# Tuning a nanobody against a Brevundimonas DUF4926 domain-containing protein

Target sequence: MIEELDVVALVADLPDLGLKKGERGTVVMMLDPARFLAEFADERGVERATPTLSAEDVEVVWRAADHRAPDRRAAG

Starting nanobody: QVQLQESGGGSVQAGGSLKLSCAASGRTISTYIIGWFRQAPGQDREFVATIFRAGYTYYADSVKGRFTISRDNAKNTGYLQMNSLKPEDTAVYYCAAGKDGAGLTVDEADYWGQGTQVTVSS

In silico complex, binder last:
């Protein structure tokens, strides 16, 4: 399930926005259970677009939930 | 390389307010997502709030409605307004900067500040 702070990658080009397949965005806001806003920035960090996407538009490449709690203090 | 320095911490009574600042140097913060984290004595560091480049915000449930994250790119500074403070908000507060969500986690951020102490007495 996609949620805020997840990193997603496009599964296809979005030519109207100048974004290509594989480009990564960060989920900034869930709009409803099926739709969300994701922020895409260039290599220098300048924001390019924050489109509304759905789960079918993306592959999740990093899940915030897997890193929400610290994994632990030092192993001792 | 970005260097982050927090300020504005201190002691307040429960119900009080504080505003933290996160001054950046080296590079402009306009190209980063900014976050605040906190760590109480004997606890793990925990997420507090994030503000994205476009101004969207996201908050931990424990602070929603009481804390407001903001940024001023012209002053190269992020902020955390903390209202209705409770003793359980006592912690060292850390500013963090990252390029994406993966660069803004409790265990690793692209950049961390040194922290500022907030103490809330009952």
């Amino acid at each position: 399930m996609i949620e805020e702070l997840d990193v997603v990658a496009l599964v296809a080009d979005l030519p109207d926005l100048g974004l290509k397949k594989g480009e990564r965005g960060t989920v900034v806001m869930m709009l409803d259970p099926a739709r969300f806003l994701a922020e895409f920035a260039d290599e220098r960090g300048v924001e390019r677009a924050t489109p509304t996407l759905s789960a079918e538009d993306v592959e999740v490449v990093w899940r915030a939930a897997d890193h929400r709690a610290p994994d632990r203090r030092a192993a001792g | 390389q970005v260097q982050l320095q927090e300020s504005g911490g201190g002691s307040v009574q429960a119900g009080g307010s504080l505003k933290l600042s996160c001054a950046a140097s080296g590079r402009t913060i306009s190209t980063y997502i900014i976050g605040w984290f906190r760590q109480a004595p004997g606890q793990d560091r925990e997420f507090v709030a994030t503000i994205f480049r476009a101004g969207y915000t996201y908050y931990a449930d424990s602070v929603k409605g009481r804390f407001t994250i903001s940024r001023d790119n012209a002053k190269n500074t992020g902020y955390l307004q903390m209202n209705s403070l409770k003793p359980e908000d006592t912690a060292v507060y850390y500013c963090a900067a990252g390029k994406d969500g993966a660069g803004l986690t409790v265990d690793e951020a692209d950049y961390w500040g040194q922290g500022t102490q907030v103490t809330v007495s009952s």

The site lay mostly on the target's strands, where Leu5, Val7, Val28, Leu37 and Trp62 offered hydrophobic surface near Thr26 and the acidic Glu39. A loop around Gly45 bordered it.

All structures and outcomes here were computed rather than measured, so read each binding effect as a prediction. Numbering runs sequentially along each chain, with no antibody scheme. Mutations were always in the nanobody, and "the parent sequence" means the best design up to that round.

## Round 1: Gly101 and Thr105

CDR3 received isoleucine in place of Gly101, whose backbone hydrogen-bonded to target Thr26, and proline in place of Thr105, which lay against target Trp62. Predicted binding strength seemed lower than for the parent sequence, which stayed. The variant had no reliable placement on the target. Both replacements restrict the backbone, which may have distorted the loop.

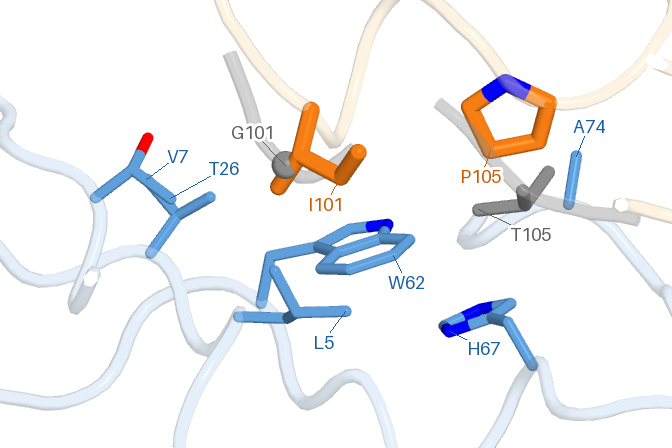
Isoleucine 101 and proline 105 near target Thr26 and Trp62, with old side chains gray, new ones orange and target residues blue. Only one of the repeated predictions is pictured each time, with dashes for its possible hydrogen bonds; only those that persist from model to model count as bonds in the text.

## Round 2: Ala54 and Tyr58

In CDR2, lysine went in place of Ala54, whose backbone bonded to target Glu39, and glutamate in place of Tyr58, which covered target Glu4 and Leu5. With these introduced, modelled binding was weakened, and both were dropped. The pose was uncertain, though glutamate might have been repelled by Glu4.

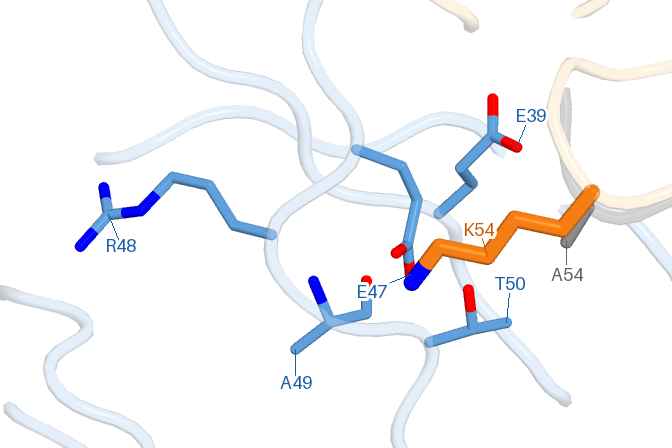
Lysine 54 near target Glu39 and Glu47, laid onto the parent's pose.

## Round 3: Gly101 and Thr105

This round put leucine in place of Gly101 and proline in place of Thr105, the partners of target Thr26 and Trp62. Had these been adopted, the target was predicted to be held more weakly. Again no clear pose emerged. Changing the branching at 101 brought no rescue, but the shared proline could have explained both rounds.

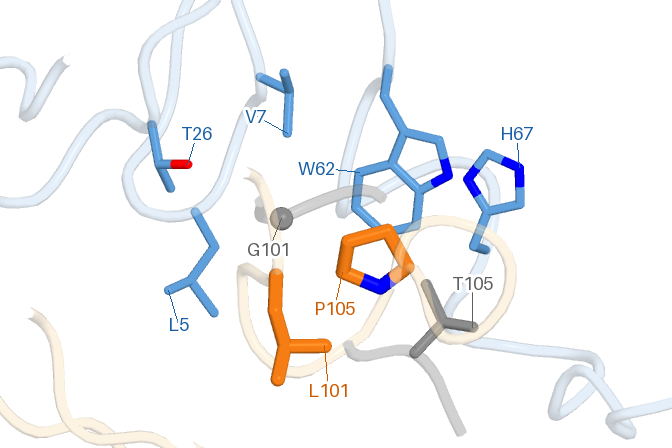
Leucine 101 and proline 105 beside target Leu5, Thr26 and Trp62.

## Round 4: Thr31 and Ala102

Serine in place of Thr31 altered CDR1's contact with target Gly45, while proline in place of Ala102 altered a CDR3 contact with target Trp62. This form was predicted to grip less tightly and was discarded. Its contacts could not be trusted, leaving the lost methyl group and the stiffer loop as possible causes.

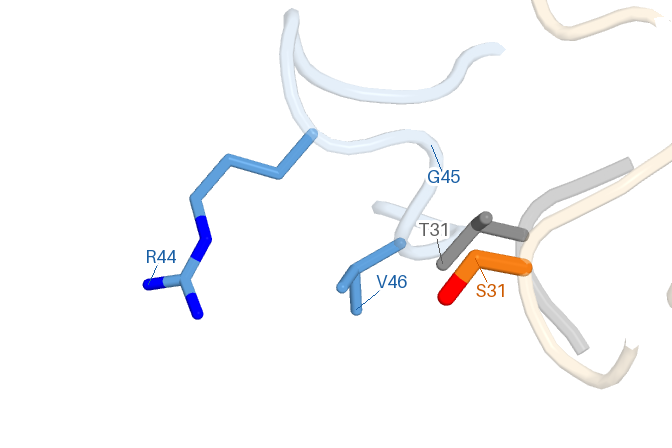
Serine 31 beside target Arg44, Gly45 and Val46.

## Round 5: Phe52 and Tyr58

CDR2's Phe52 sat against target Leu5, Thr26, Val28 and Glu39, and Tyr58 against Glu4 and Leu5. The variant had isoleucine in place of Phe52 and phenylalanine in place of Tyr58. Its computed binding strength seemed far lower, so the parent sequence stood. No dependable arrangement was found. Position 58 lost only a hydroxyl, making the missing ring at 52 the likelier cause.

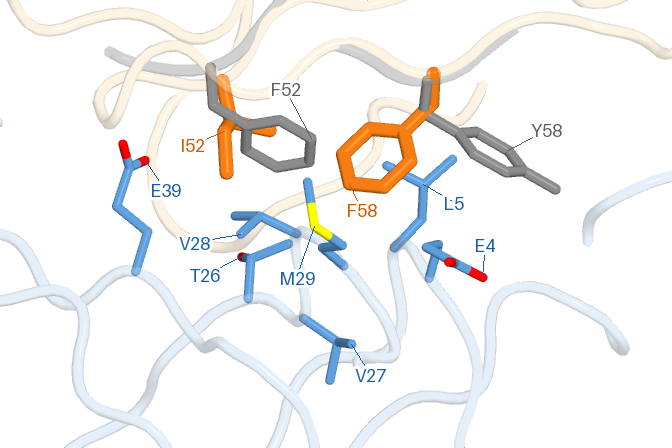
Isoleucine 52 and phenylalanine 58 near target Glu4, Leu5 and Val28, laid onto the parent's pose.

## Round 6: Arg53 and Tyr58

CDR2's Arg53 formed a salt bridge and a backbone hydrogen bond with target Glu39, bonded to the Gly45 backbone and touched Ala41 and Glu47. Lysine in place of Arg53 came with valine in place of Tyr58, the neighbor of target Glu4 and Leu5. When these entered the parent sequence, predicted binding was greatly weakened, and neither was kept. The docking was unresolved. Lysine keeps the charge but lacks arginine's broad hydrogen-bonding head, and valine may have covered too little.

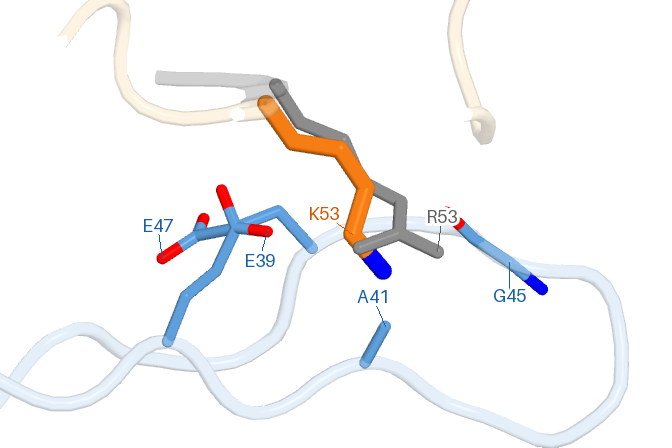
Lysine 53 among target Glu39, Ala41, Gly45 and Glu47, laid onto the parent's pose.

## Round 7: Gly101 and Val106

Leucine in place of Gly101, the partner of target Thr26, was paired with tyrosine in place of Val106, which only grazed target His67, Arg68 and Ala69. With this pair, the target was expected to be held more weakly, so it was dropped. The pose was doubtful. Another loss, this time without proline, suggested that 101 needed glycine's flexibility, although tyrosine could also have contributed.

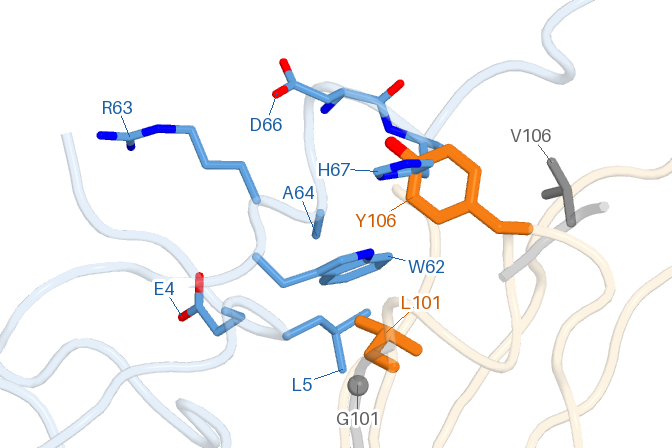
Tyrosine 106 and leucine 101 near target Leu5, Trp62 and His67, laid onto the parent's pose.

## Round 8: Ile33 and Thr105

Threonine went in place of Ile33, a CDR1 residue brushing target Thr26 and Glu39, and phenylalanine in place of Thr105, beside target Trp62. This form gripped far less tightly in the prediction and was rejected. No credible complex was available to explain why. The ring may have crowded Trp62, or Ile33 may have supported neighboring loops.

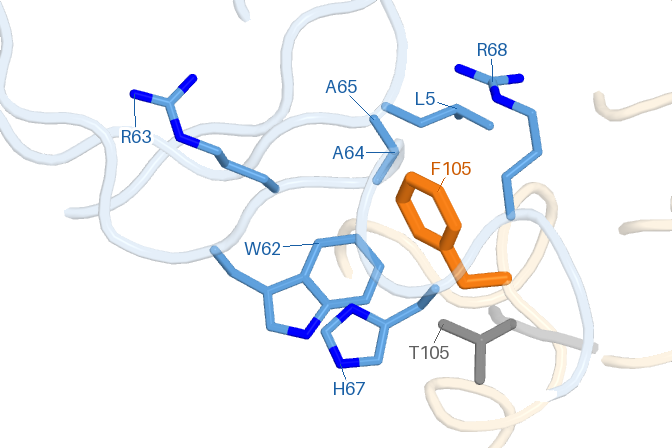
Phenylalanine 105 near target Trp62 and His67, laid onto the parent's pose.

## Round 9: Phe52 and Asp107

Proline in place of Phe52 removed the ring from target Leu5, Thr26, Val28 and Glu39. In CDR3, asparagine in place of Asp107 removed a negative charge near target Asp71. Predicted binding strength seemed much lower than for the parent sequence, which remained. The variant's orientation was unclear, but any relief of repulsion was probably outweighed by lost packing and a constrained CDR2 backbone.

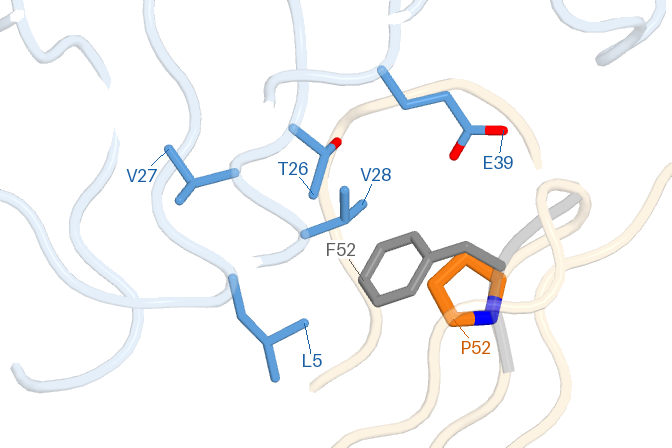
Proline 52 facing target Leu5, Thr26, Val28 and Glu39.

## Round 10: Tyr56 and Asp107

Valine went in place of Tyr56, which reached from CDR2 across target Val28, Leu37 and Thr50, and arginine in place of Asp107, near target Asp71. Introducing them weakened computed binding, and both were dropped. No pose was secure enough to show whether arginine found Asp71. Valine was probably too short to cover the tyrosine's patch.

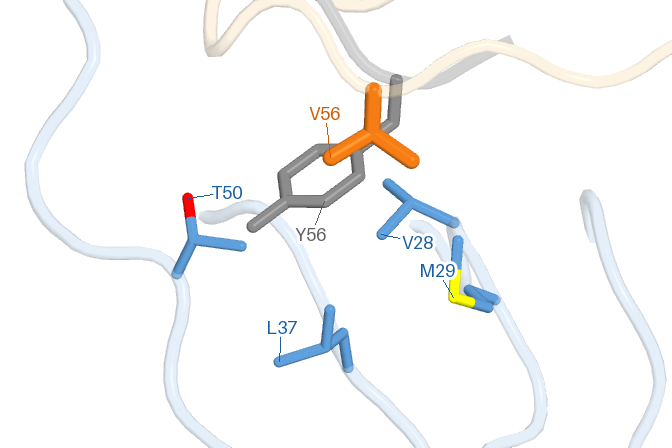
Valine 56 near target Val28, Met29, Leu37 and Thr50.

## Round 11: Phe52 and Asp107

Leucine in place of Phe52, over the target's Leu5 and Val28 patch, accompanied asparagine in place of Asp107, near target Asp71. Had they been adopted, the predicted hold on the target would have been far weaker. The placement was again unreliable. Hydrophobicity alone seemed insufficient at 52, though the asparagine shared with round 9 could not be excluded.

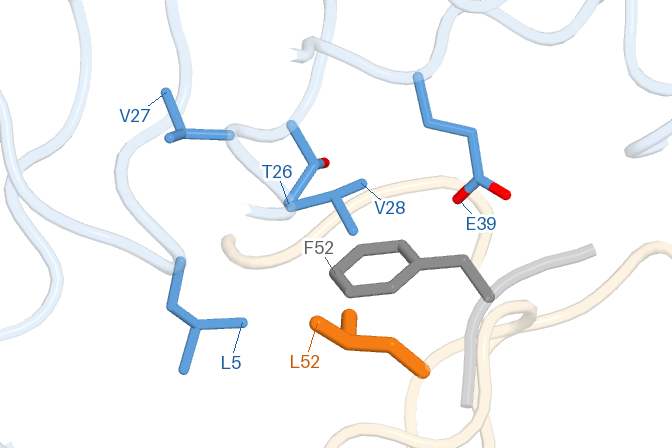
Leucine 52 facing target Leu5, Thr26, Val28 and Glu39.

## Round 12: Thr31 and Asp100

Arginine went in place of Thr31, which touched target Gly45, and tryptophan in place of Asp100, a CDR3 residue resting on target Val7. This form was predicted to grip more tightly and became the parent sequence.

The nanobody shifted on the target. Trp100 spread over target Val7, Arg24, Gly25, Ala41, Asp42 and Glu43, hydrogen-bonding to the backbones of Arg24 and Ala41. Arg31 lay against target Gly45 and Val46 and bonded to the Arg44 backbone, despite the neighboring positive charge.

Elsewhere, the nanobody's Ile33, Lys99 and Val106 gained contact with target Thr26, Gly45 and Trp62, respectively. Arg53 stopped packing against Ala41 and Gly45, and Ala102 left Trp62. Burying an indole instead of a carboxylate beside Val7 plausibly helped, but the two mutations shared the credit.

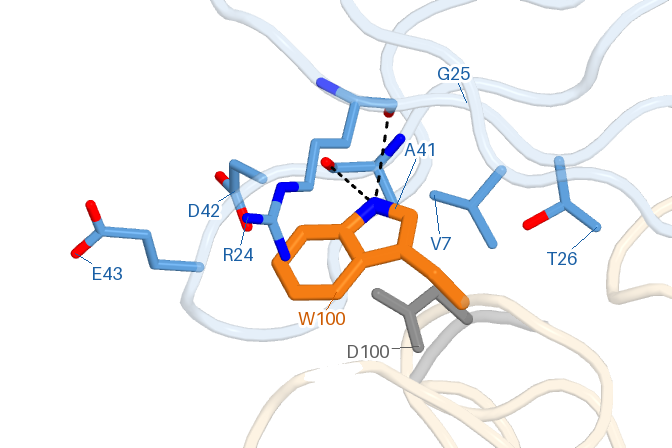
Tryptophan 100 among target Val7, Arg24, Gly25, Ala41, Asp42 and Glu43.

## Round 13: Trp100 and Leu104

Aspartate in place of Trp100 restored the original residue over the target's Val7 and Arg24 patch. Methionine went in place of Leu104, a CDR3 residue now touching target Trp62. Modelled binding strength seemed lower than for the parent sequence, which was retained.

Asp100 reached only Val7, and Met104 made no lasting contact. The pose shifted, Lys99 lost target Glu43 and Gly45, and Val106 left Trp62, while Arg53 regained Ala41 and Ala102 regained Trp62. This partial reversal, with Arg31 still present, suggested that Trp100 supported the newer pose, though methionine confounded the comparison.

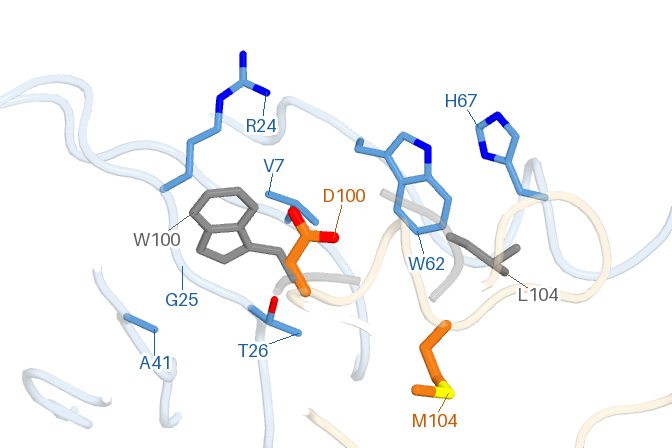
Aspartate 100 and methionine 104 near target Val7, Arg24 and Trp62.

## Round 14: Tyr56 and Val106

Glutamate went in place of Tyr56, then on target Val28, Met29 and Leu37, and tyrosine in place of Val106, then on target Trp62. With both introduced, predicted binding was sharply weakened, and they were discarded. No convincing pose remained. Like valine, glutamate probably covered the hydrophobic patch poorly, and tyrosine at 106 had now appeared in two losses.

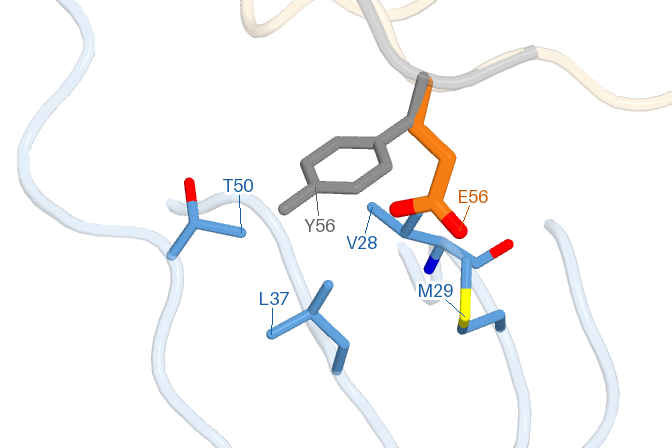
Glutamate 56 near target Val28, Met29 and Leu37, laid onto the parent's pose.

## Round 15: Phe52 and Asp107

Tyrosine in place of Phe52 added a hydroxyl to the ring lying on target Leu5, Thr26, Val28 and Glu39. Methionine went in place of Asp107, which no longer had a steady partner. With these adopted, the target was expected to be held much more weakly, so the parent sequence stayed. The binding geometry was uncertain, but the space around 52 may have been too snug for a hydroxyl.

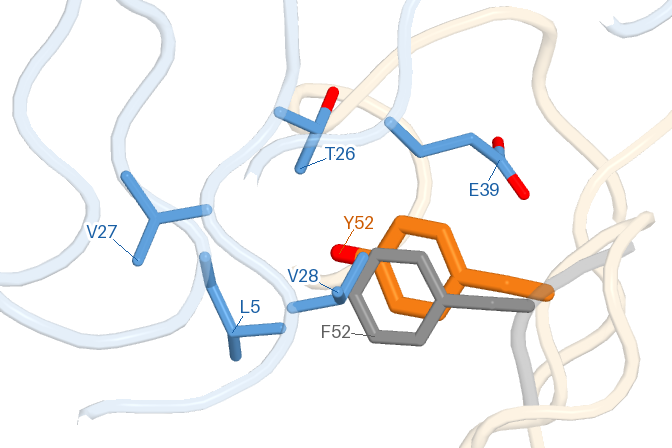
Tyrosine 52 facing target Leu5, Thr26, Val28 and Glu39.

## Round 16: Tyr58 and Leu104

Leucine went in place of Tyr58, on target Glu4 and Leu5, and tyrosine in place of Leu104, on target Trp62. This form gripped more tightly in the prediction, and both mutations were carried forward.

Leu58 kept the same partners, while Tyr104 spanned target Leu5 and Trp62. Asp107 gained a salt bridge to target Arg24, although Trp100 lost its hydrogen bonds to the Arg24 and Ala41 backbones. A ring joining two hydrophobic residues offered a plausible explanation, but neither mutation was tested alone.

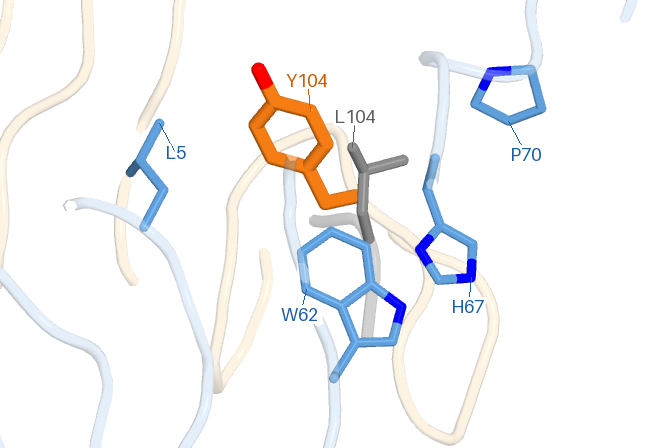
Tyrosine 104 beside target Leu5, Trp62, His67 and Pro70.

## Round 17: Ala54 and Tyr104

Asparagine went in place of Ala54, whose backbone bonded to target Glu39, and arginine in place of Tyr104, between target Leu5 and Trp62. Computed binding strength seemed far lower, and the parent sequence was kept. The complex was poorly defined. Charge may have suited the hydrophobic patch badly, while asparagine, like lysine earlier, may have crowded position 54.

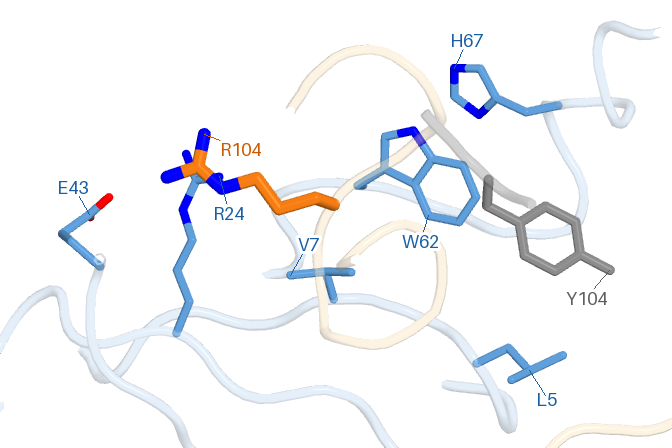
Arginine 104 near target Leu5, Arg24 and Trp62, laid onto the parent's pose.

## Round 18: Arg31 and Phe52

Asparagine went in place of Arg31, which engaged target Arg44, Gly45 and Val46, and tyrosine in place of Phe52, on target Leu5, Thr26, Val28 and Glu39. Introducing the pair greatly weakened predicted binding, and it was dropped. No trustworthy pose emerged. Tyrosine at 52 had now accompanied large losses with different partners, so little could be inferred about asparagine.

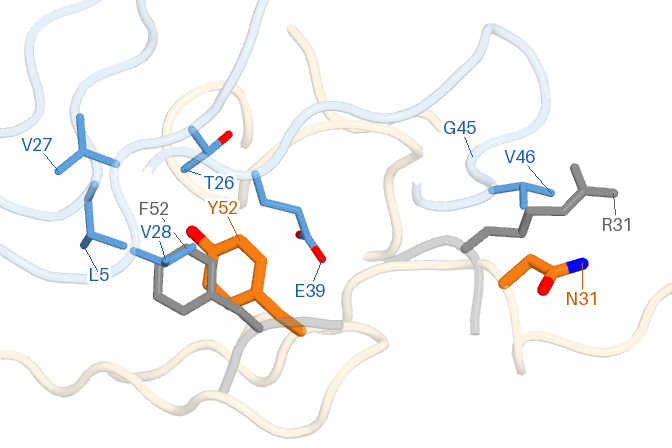
Tyrosine 52 and asparagine 31 near target Leu5, Val28, Glu39, Gly45 and Val46.

## What this target wants

The best design came from round 16, carrying Arg31, Leu58, Trp100 and Tyr104. Its predicted binding was far better than the start's, with moderate confidence in the interface.

Final nanobody: QVQLQESGGGSVQAGGSLKLSCAASGRTISRYIIGWFRQAPGQDREFVATIFRAGYTLYADSVKGRFTISRDNAKNTGYLQMNSLKPEDTAVYYCAAGKWGAGYTVDEADYWGQGTQVTVSS

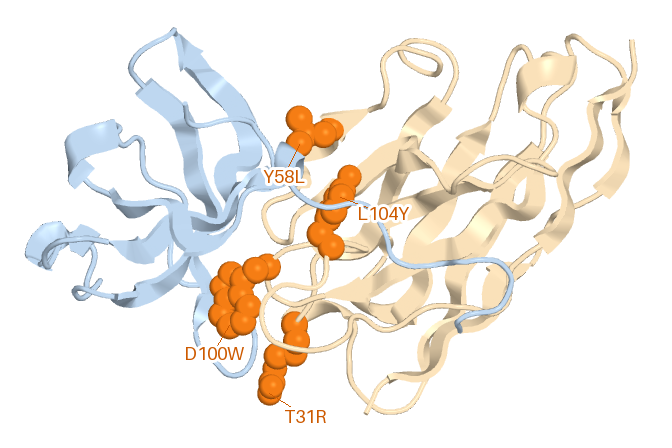
The final complex, with the target pale blue, the nanobody pale orange and the changed side chains as orange spheres.

The predictions favored aromatic cover for the target's hydrophobic strands: Phe52 over Leu5 and Val28, Tyr56 over Val28, Met29 and Leu37, Trp100 over Val7 and Arg24, and Tyr104 across Leu5 and Trp62. The nanobody's Leu58 and framework Phe47 also covered Leu5.

Around that core, they favored specific polar partners. Arg53 and the Ala54 backbone held target Glu39, Arg31 and Lys99 bonded to the backbone of the target's Glu43 to Gly45 loop, and Asp107 paired with target Arg24.

Because mutations always came in pairs, the cautions were inferences. The predictions disfavored every replacement tried for Phe52, lysine at 53, shorter or acidic side chains at 56, and charge at 104. They also argued against proline in CDR3 and added bulk at 54, 101, 105 or 106, where the original compact residues fared better.